# Swapping side chains on a minibinder for a STAS/SEC14 domain

The starting design is a helical minibinder of 69 residues that lays its third helix across the target, a STAS/SEC14 domain-containing protein from Verrucomicrobiaceae. All structures here are models, so every effect on binding is computed rather than measured.

Target: MSATLLDAADGIVTITINGRLSPEDLAAAHASAGAYLREWAGGSLLIHGEHFQGWTREGDWADLAFQTANDDLIRKMAIVGDTRWQDLVVIFTAKRMRPFPIEYFPIGQTDEALAWLKS

Starting binder: MSLKKLKKAYKANEEFENSVNEMTIEEAEKELGFDEGDEDLRIAFKRLKALAKLQTKKLKKKIKKKLKQ

In silico complex, binder last:
């Protein structure tokens, strides 16, 4: 699966992205994350994108069911990934338009990402 | 959030959404420095447009709710 929920603890839901991301796999991981966000009445996201290889061409990339339901429950989102993808991920997430901060951290800076999420 | 701040955010979001919707993918490739036919940019840009529209809609709804209080 190109997106998997790895962990949900201490107010942080952790998702890992592997290979070429599909909208179906992203939607499924997001639905799982949304359940925790609703249960906690808010929380943060850590996205492990170290192995991200772009997006599939297929599927509905404009499906925003998760964002519609959960954006107001998100405190912060940290993304850890290869700097080669940073510009495209910033576009994809619409970082400048979101009601919560999104920050991108290079590979190897997971501890910095976690510290920022907890700040 | 105060009504004044909500209206400012809504206006800024609406202007950004309009700018994004008026921009072709070819213009985005040129302005953002991506190669012609980059499918990852195409998908990212499609998602950006959808999220901008959603955020504008959400801000309008929050303003309407605030006016009723």
């Amino acid at each position: 699966m190109s997106a998997t929920l790895l962990d949900a603890a201490d107010g942080i839901v952790t998702i890992t992205i592997n290979g070429r991301l599909s909208p179906e796999d992203l939607a499924a991981a997001h639905a799982s994350a949304g359940a925790y966000l609703r249960e906690w009445a808010g929380g943060s996201l850590l996205i492990h994108g170290e192995h991200f290889q772009g997006w599939t061409r297929e599927g509905d990339w404009a499906d925003l069911a998760f964002q519609t339901a959960n954006d107001d429950l998100i405190r912060k989102m940290a993304i850890v990934g290869d700097t080669r993808w940073q510009d495209l991920v910033v576009i994809f997430t619409a970082k400048r338009m979101r009601p919560f901060p999104i920050e991108y951290f290079p590979i190897g800076q997971t501890d910095e990402a976690l510290a920022w999420l907890k700040s | 959030m105060s009504l004044k701040k909500l209206k400012k955010a809504y206006k800024a979001n609406e202007e950004f959404e309009n700018s994004v919707n008026e921009m072709t993918i070819e213009e985005a490739e040129k302005e953002l420095g991506f190669d012609e036919g980059d499918e990852d940019l195409r998908i990212a840009f499609k998602r950006l447009k959808a999220l901008a529209k959603l955020q504008t809609k959400k801000l309008k709804k929050k303003i309407k709710k605030k006016l009723k209080q």

Near the beginning of that helix, binder D40 forms a salt bridge with target R20. Binder I43, A44, L48 and L51 follow a largely hydrophobic strip that includes target W55, W61, L64, I91, F92 and A94. Farther along, binder K58 hydrogen-bonds to the target backbone, and binder K62 pairs with target D72. Binder N13 and F16, from the first helix, join A52 and Q55 around target M97.

Swaps always refer to the binder. Each mutant is made from, and compared with, the reference: the best design so far, initially the starting one.

## N13W/L41E/L51I

N13W/L41E/L51I is predicted to weaken binding. Binder L51 reaches target L64, Q67, T93, A94 and R98, whereas isoleucine, branching closer to the backbone, keeps only L64 and A94. Binder E41 puts a charge against hydrophobic target L88, and the polar links from binder K58 and K62 disappear. Any of these could contribute.

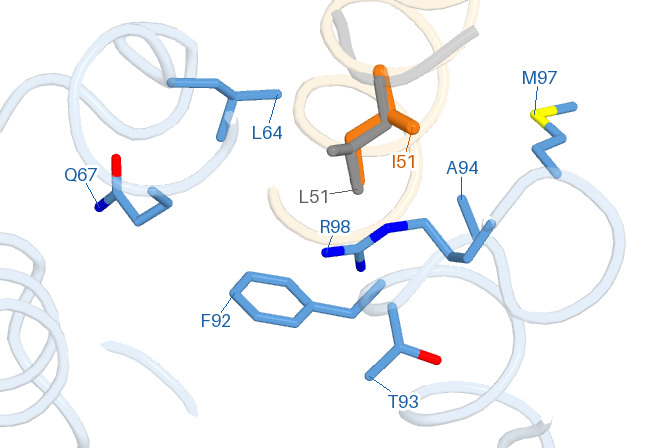
L51I beside target L64, Q67, A94 and R98, with the old side chain gray, the new one orange and target residues blue. In every panel, a dashed line is a polar contact in that particular model; the text counts only contacts that most of the models share.

## N13D/F45L/K46R

The ranking hardly moves with N13D/F45L/K46R. Binder D13 and R46 gain salt bridges to target R96 and D60, and binder L45 sits closer to target I91. Exposed charge pairs compete with water, which may explain the lack of benefit; binder L51 and K58 also give up some contact.

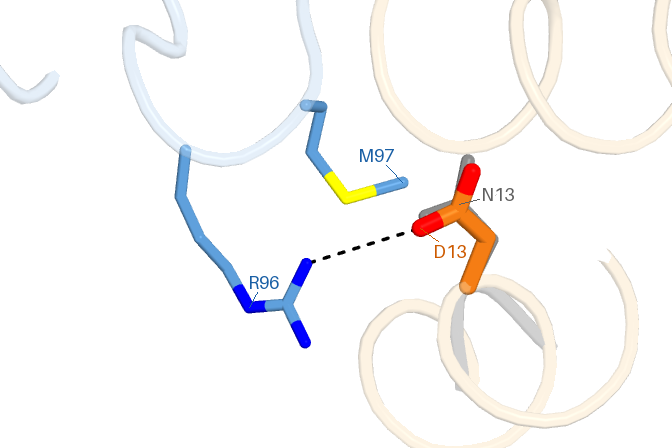
N13D with target R96 and M97.

## N13A/A44E/Q55E

N13A/A44E/Q55E ranks far worse, and the binder cannot be placed reliably. The likeliest cause is at binder position 44, where alanine fits among target W55, I91 and F92. Glutamate would force both bulk and charge into that hydrophobic space.

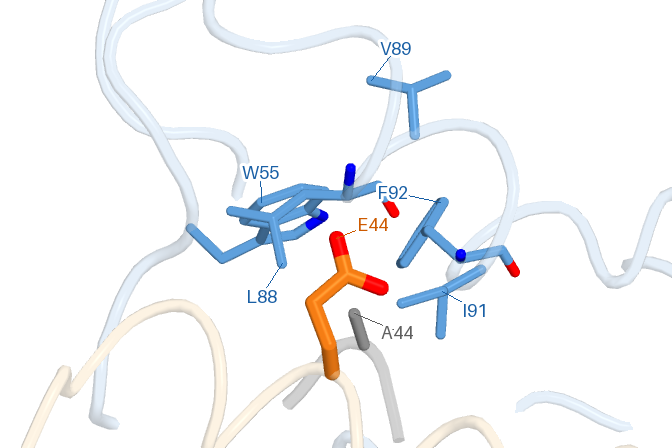
A44E among target W55, L88, I91 and F92.

## A50L

A50L is predicted to strengthen binding and becomes the reference. Leucine meets the same target residues as alanine, A62 and L64, but presumably covers more of their nonpolar surface. Binder I43 also picks up target F92, while binder R47 loses target L64.

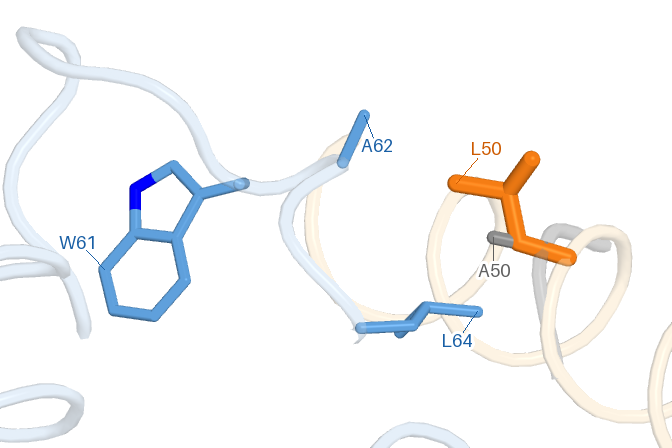
A50L next to target W61, A62 and L64.

## N13F/R47W/L51Y

N13F/R47W/L51Y is expected to hurt badly. Binder W47 reaches more target residues than arginine, including L26, and binder Y51 trades target L64 and Q67 for new partners, among them a hydrogen bond to D71. Meanwhile binder F16, I43 and A52 lose contacts. The large rings may be disturbing the fit of their neighbors.

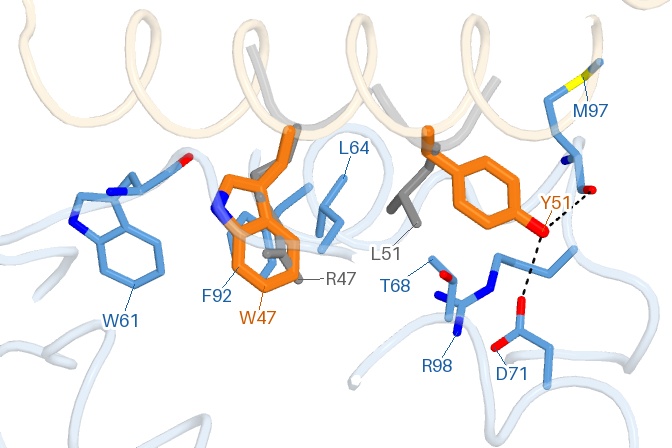
L51Y and R47W with target W61, L64, D71, F92 and M97.

## L32N/E39K/D40E

Predicted binding weakens with L32N/E39K/D40E. Binder E39 lies against target R57, but lysine there brings a positive charge near target R20, a probable repulsion. Binder E40 pairs with that arginine yet lacks aspartate's hydrogen bond to the backbone of target W55. Binder position 32 only grazes target I91 either way.

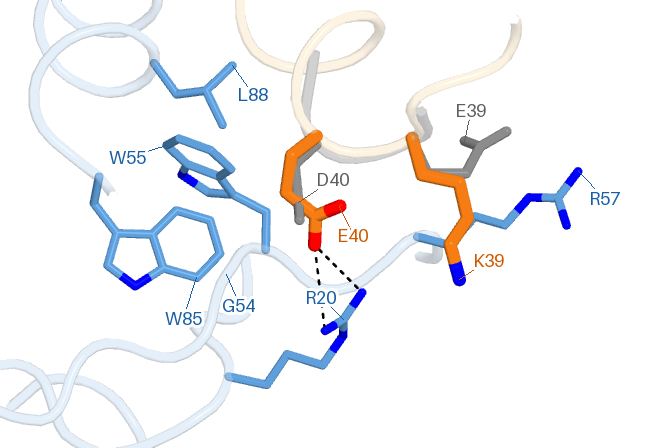
D40E and E39K near target R20, W55 and R57.

## T56Y

T56Y ranks worse. Neither side chain holds a consistent contact with the target, so the cause is unclear. The effect may be indirect, since binder L50 slips off target L64 and binder A52 off target M97.

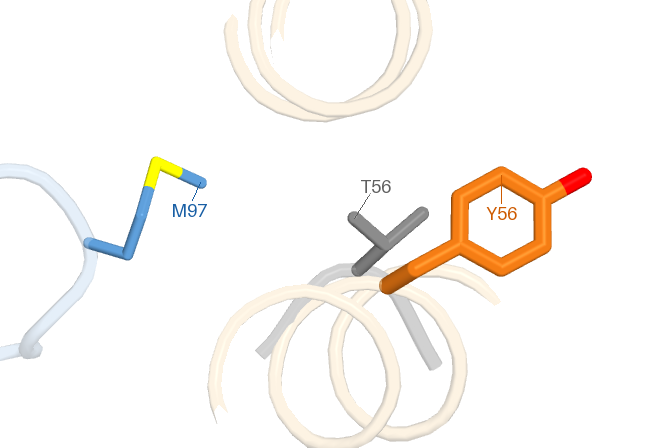
T56Y and target M97.

## R47Q

R47Q leaves predicted binding essentially unchanged. Glutamine stays against target F92 but drops arginine's hydrogen bonds to the backbone of target W61 and D63. Those bonds appear dispensable. The reference keeps arginine.

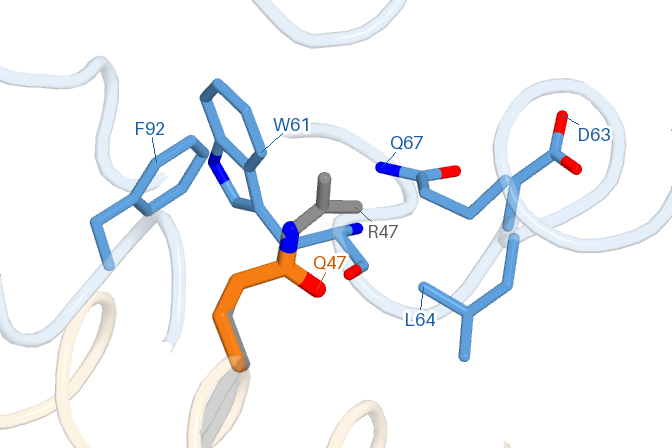
R47Q with target W61, D63 and F92.

## L32G/I43E/L50I

L32G/I43E/L50I is predicted to weaken binding severely, leaving no trustworthy model of the complex. Binder I43 normally nestles against target W55, W61 and F92, aromatic surroundings that offer a carboxylate little compensation for leaving water. Glycine at 32 could also loosen the binder's second helix, and the effect of L50I cannot be separated.

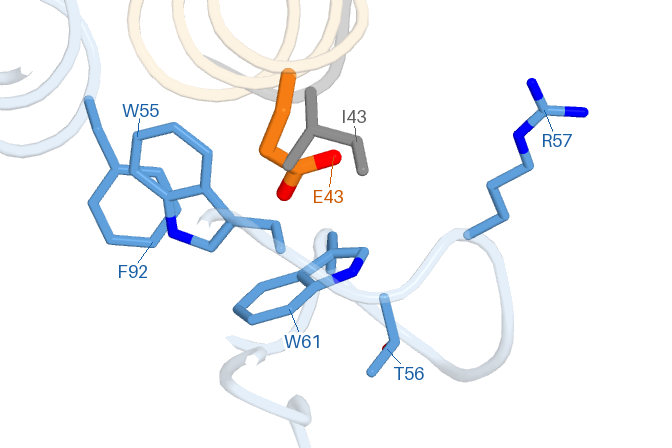
I43E laid onto the reference's pose, near target W55, W61 and F92.

## R47P/Q55T/K58H

A large drop in rank follows R47P/Q55T/K58H. Binder P47 still touches target F92, but proline lacks the backbone NH that a helix needs and may distort the main binding helix. Binder H58 also loses lysine's hydrogen bonds to target Q67 and T68, and binder T55 only brushes target M97.

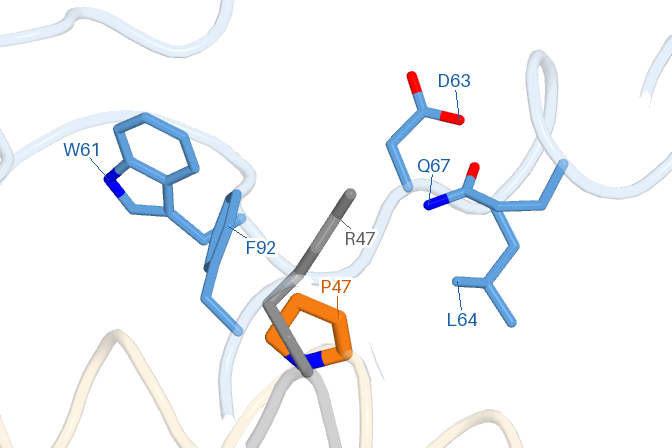
R47P beside target W61, D63 and F92.

## Q55E

On its own, Q55E ranks about level with the reference. Glutamate makes only glancing contact with target M97 and P99, while binder K58 gains a salt bridge to target D71. This tolerance strengthens the suspicion that A44E drove the earlier loss with N13A/A44E/Q55E.

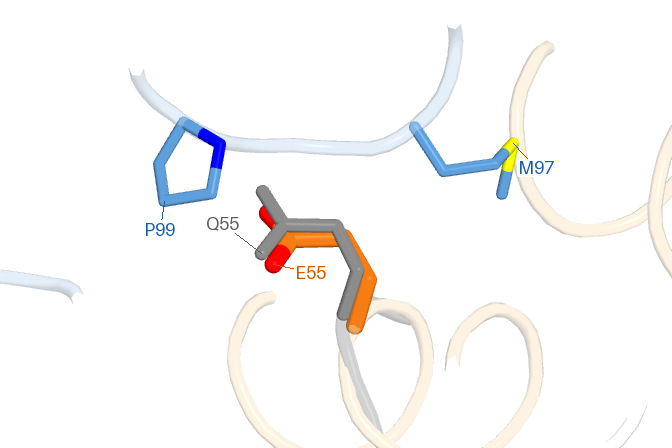
Q55E with target M97 and P99.

## L41F/L50N/L54M

L41F/L50N/L54M is expected neither to help nor to hurt. Binder N50 largely withdraws from target A62 and L64, while binder F41 adds target I91 and binder M54 adds target T68. Gains and losses may be cancelling.

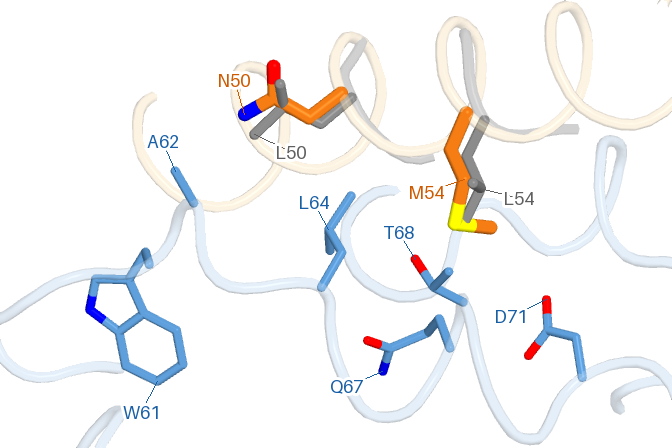
L54M and L50N near target A62, L64, Q67 and T68.

## Q55R

Q55R makes no appreciable difference to predicted binding. Arginine keeps glutamine's contact with target M97 and extends to P99. With neutral, acidic and basic residues ranking alike, charge seems to matter little here.

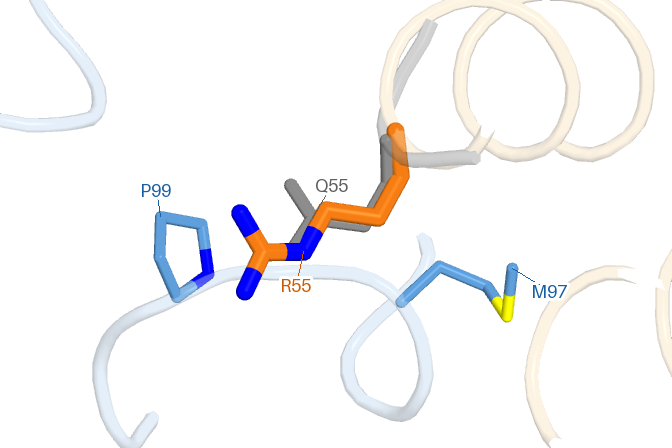
Q55R alongside target M97 and P99.

## D38N/R47Q/K58Q

D38N/R47Q/K58Q ranks better, and all three swaps enter the reference. Binder Q47 again keeps target F92, and binder Q58 retains a hydrogen bond to the backbone of target T68, though not Q67. Binder position 38 stays clear of the target. Since R47Q alone is neutral, the gain probably involves the other swaps or the combination; the contacts do not explain it.

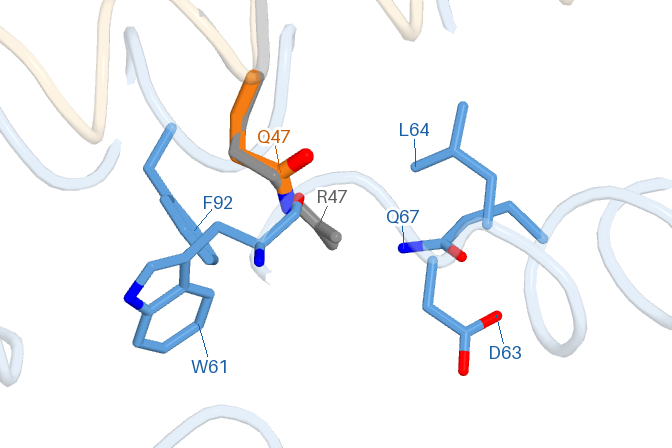
R47Q with target W61, L64 and F92.

## I43Y/A44Y/Q55Y

I43Y/A44Y/Q55Y is expected to hurt greatly, and no dependable binding pose emerges. Binder I43 and A44 already fit against target W55 and F92, so two tyrosines probably overfill the space. Aromatic partners do not guarantee room for another ring.

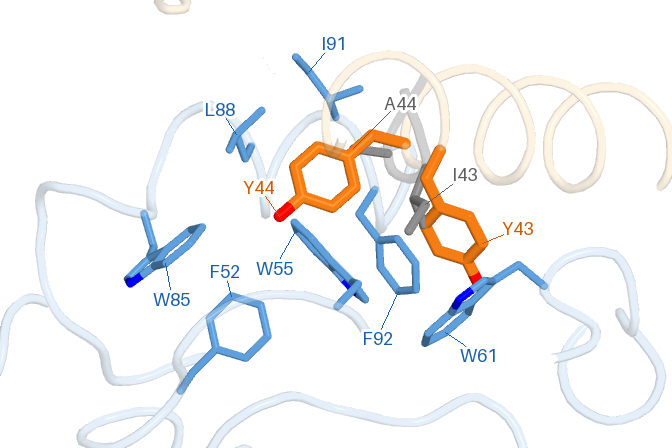
A44Y and I43Y laid onto the reference's pose, among target W55, W61, I91 and F92.

## F34M/F45L/L48I

With F34M/F45L/L48I, the ranking holds steady. Binder M34 still meets target L88, binder L45 skims target I91, and binder I48 keeps target I91 and A94. These positions seem to accept modest changes of hydrophobic shape.

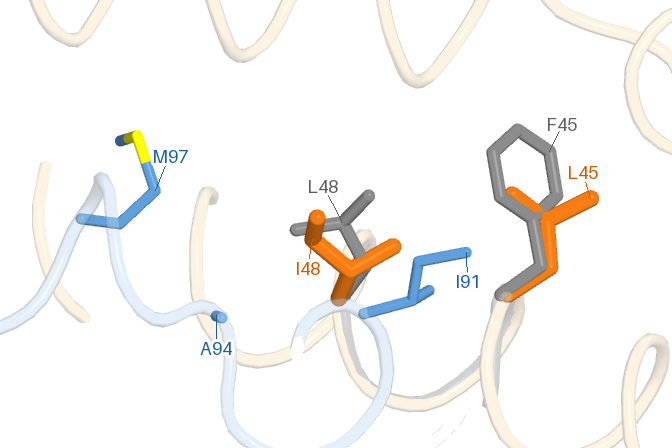
L48I and F45L near target I91 and A94.

## L48Q/L54F/Q55L

L48Q/L54F/Q55L is predicted to weaken binding. Binder Q48 sets a polar amide against target I91 and A94. Binder F54 leaves target L64 and Q67 for A65, binder L55 adds target T68, and binder Q58 loses its hydrogen bond. Either the polarity or the displaced packing could be responsible.

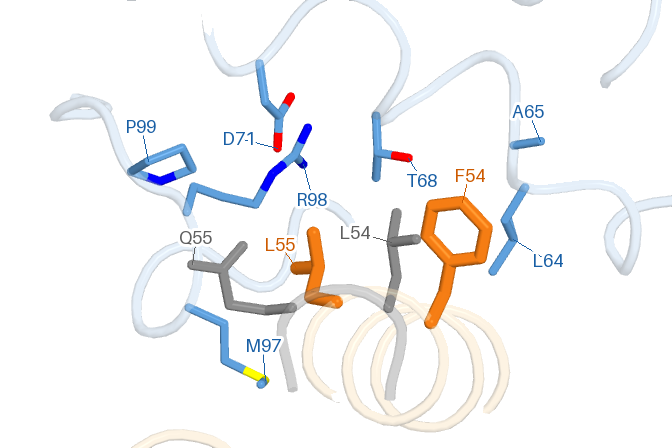
L54F and Q55L with target L64, A65, T68 and M97.

## A28L/Q55R/T56V

A28L/Q55R/T56V is expected to help and becomes the reference. Binder R55 spans target M97 and P99, and binder V56 now lightly touches M97. Binder L28 makes no lasting target contact and might act within the binder's own fold. Q55R alone was neutral in the earlier reference, so no single swap can take the credit.

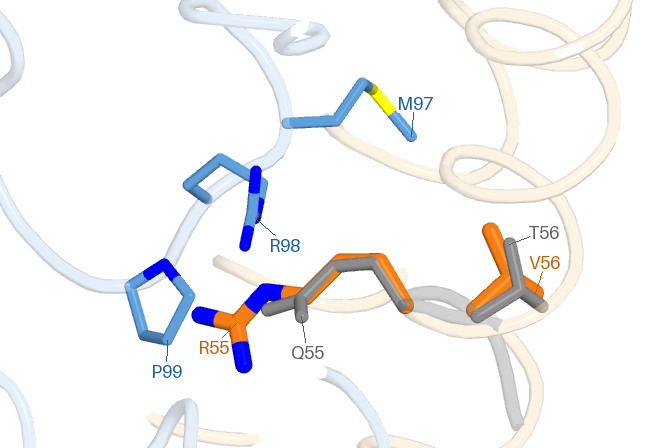
Q55R and T56V beside target M97, R98 and P99.

## The resulting design

The best design carries A28L/D38N/R47Q/A50L/Q55R/T56V/K58Q. It ranks far better than the start, and its interface is predicted with confidence.

Final binder: MSLKKLKKAYKANEEFENSVNEMTIEELEKELGFDEGNEDLRIAFKQLKLLAKLRVKQLKKKIKKKLKQ

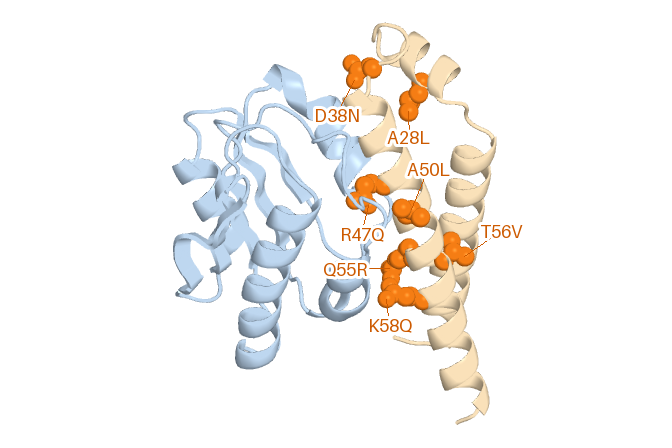
The final complex, with the target pale blue, the binder pale orange and side chains that differ from the start as orange spheres.

## What this target wants from a binder

The predictions favor an unbroken helix presenting small and medium hydrophobic side chains. At its center, binder I43 and A44 fit the patch formed by target W55, W61, I91 and F92. Binder position 48 suits leucine or isoleucine against target I91 and A94, and leucines at 51 and 54 cover target L64 and Q67. Leucine at binder position 50, facing target A62 and L64, is the one swap predicted to help by itself.

Around this core, the favored designs keep binder E39 and D40 near target R57 and R20, hydrophobic residues at binder 34 and 41 against target L88, and binder F16 beside target M97. At the far end, binder Q58 hydrogen-bonds to the backbone of target T68, and binder K62 pairs with target D72. Binder position 47 accepts arginine or glutamine, and 55 tolerates either charge.

The predictions disfavor mutants with charge or large rings at binder 43 and 44, bulky aromatics at 47 and 51, proline within the helix, or lysine near target R20, though all these lessons come from combined swaps. Tyrosine at binder 56 is disfavored on its own. Extra contacts alone do not reliably improve predicted binding; preserving the fit of the core appears to matter more.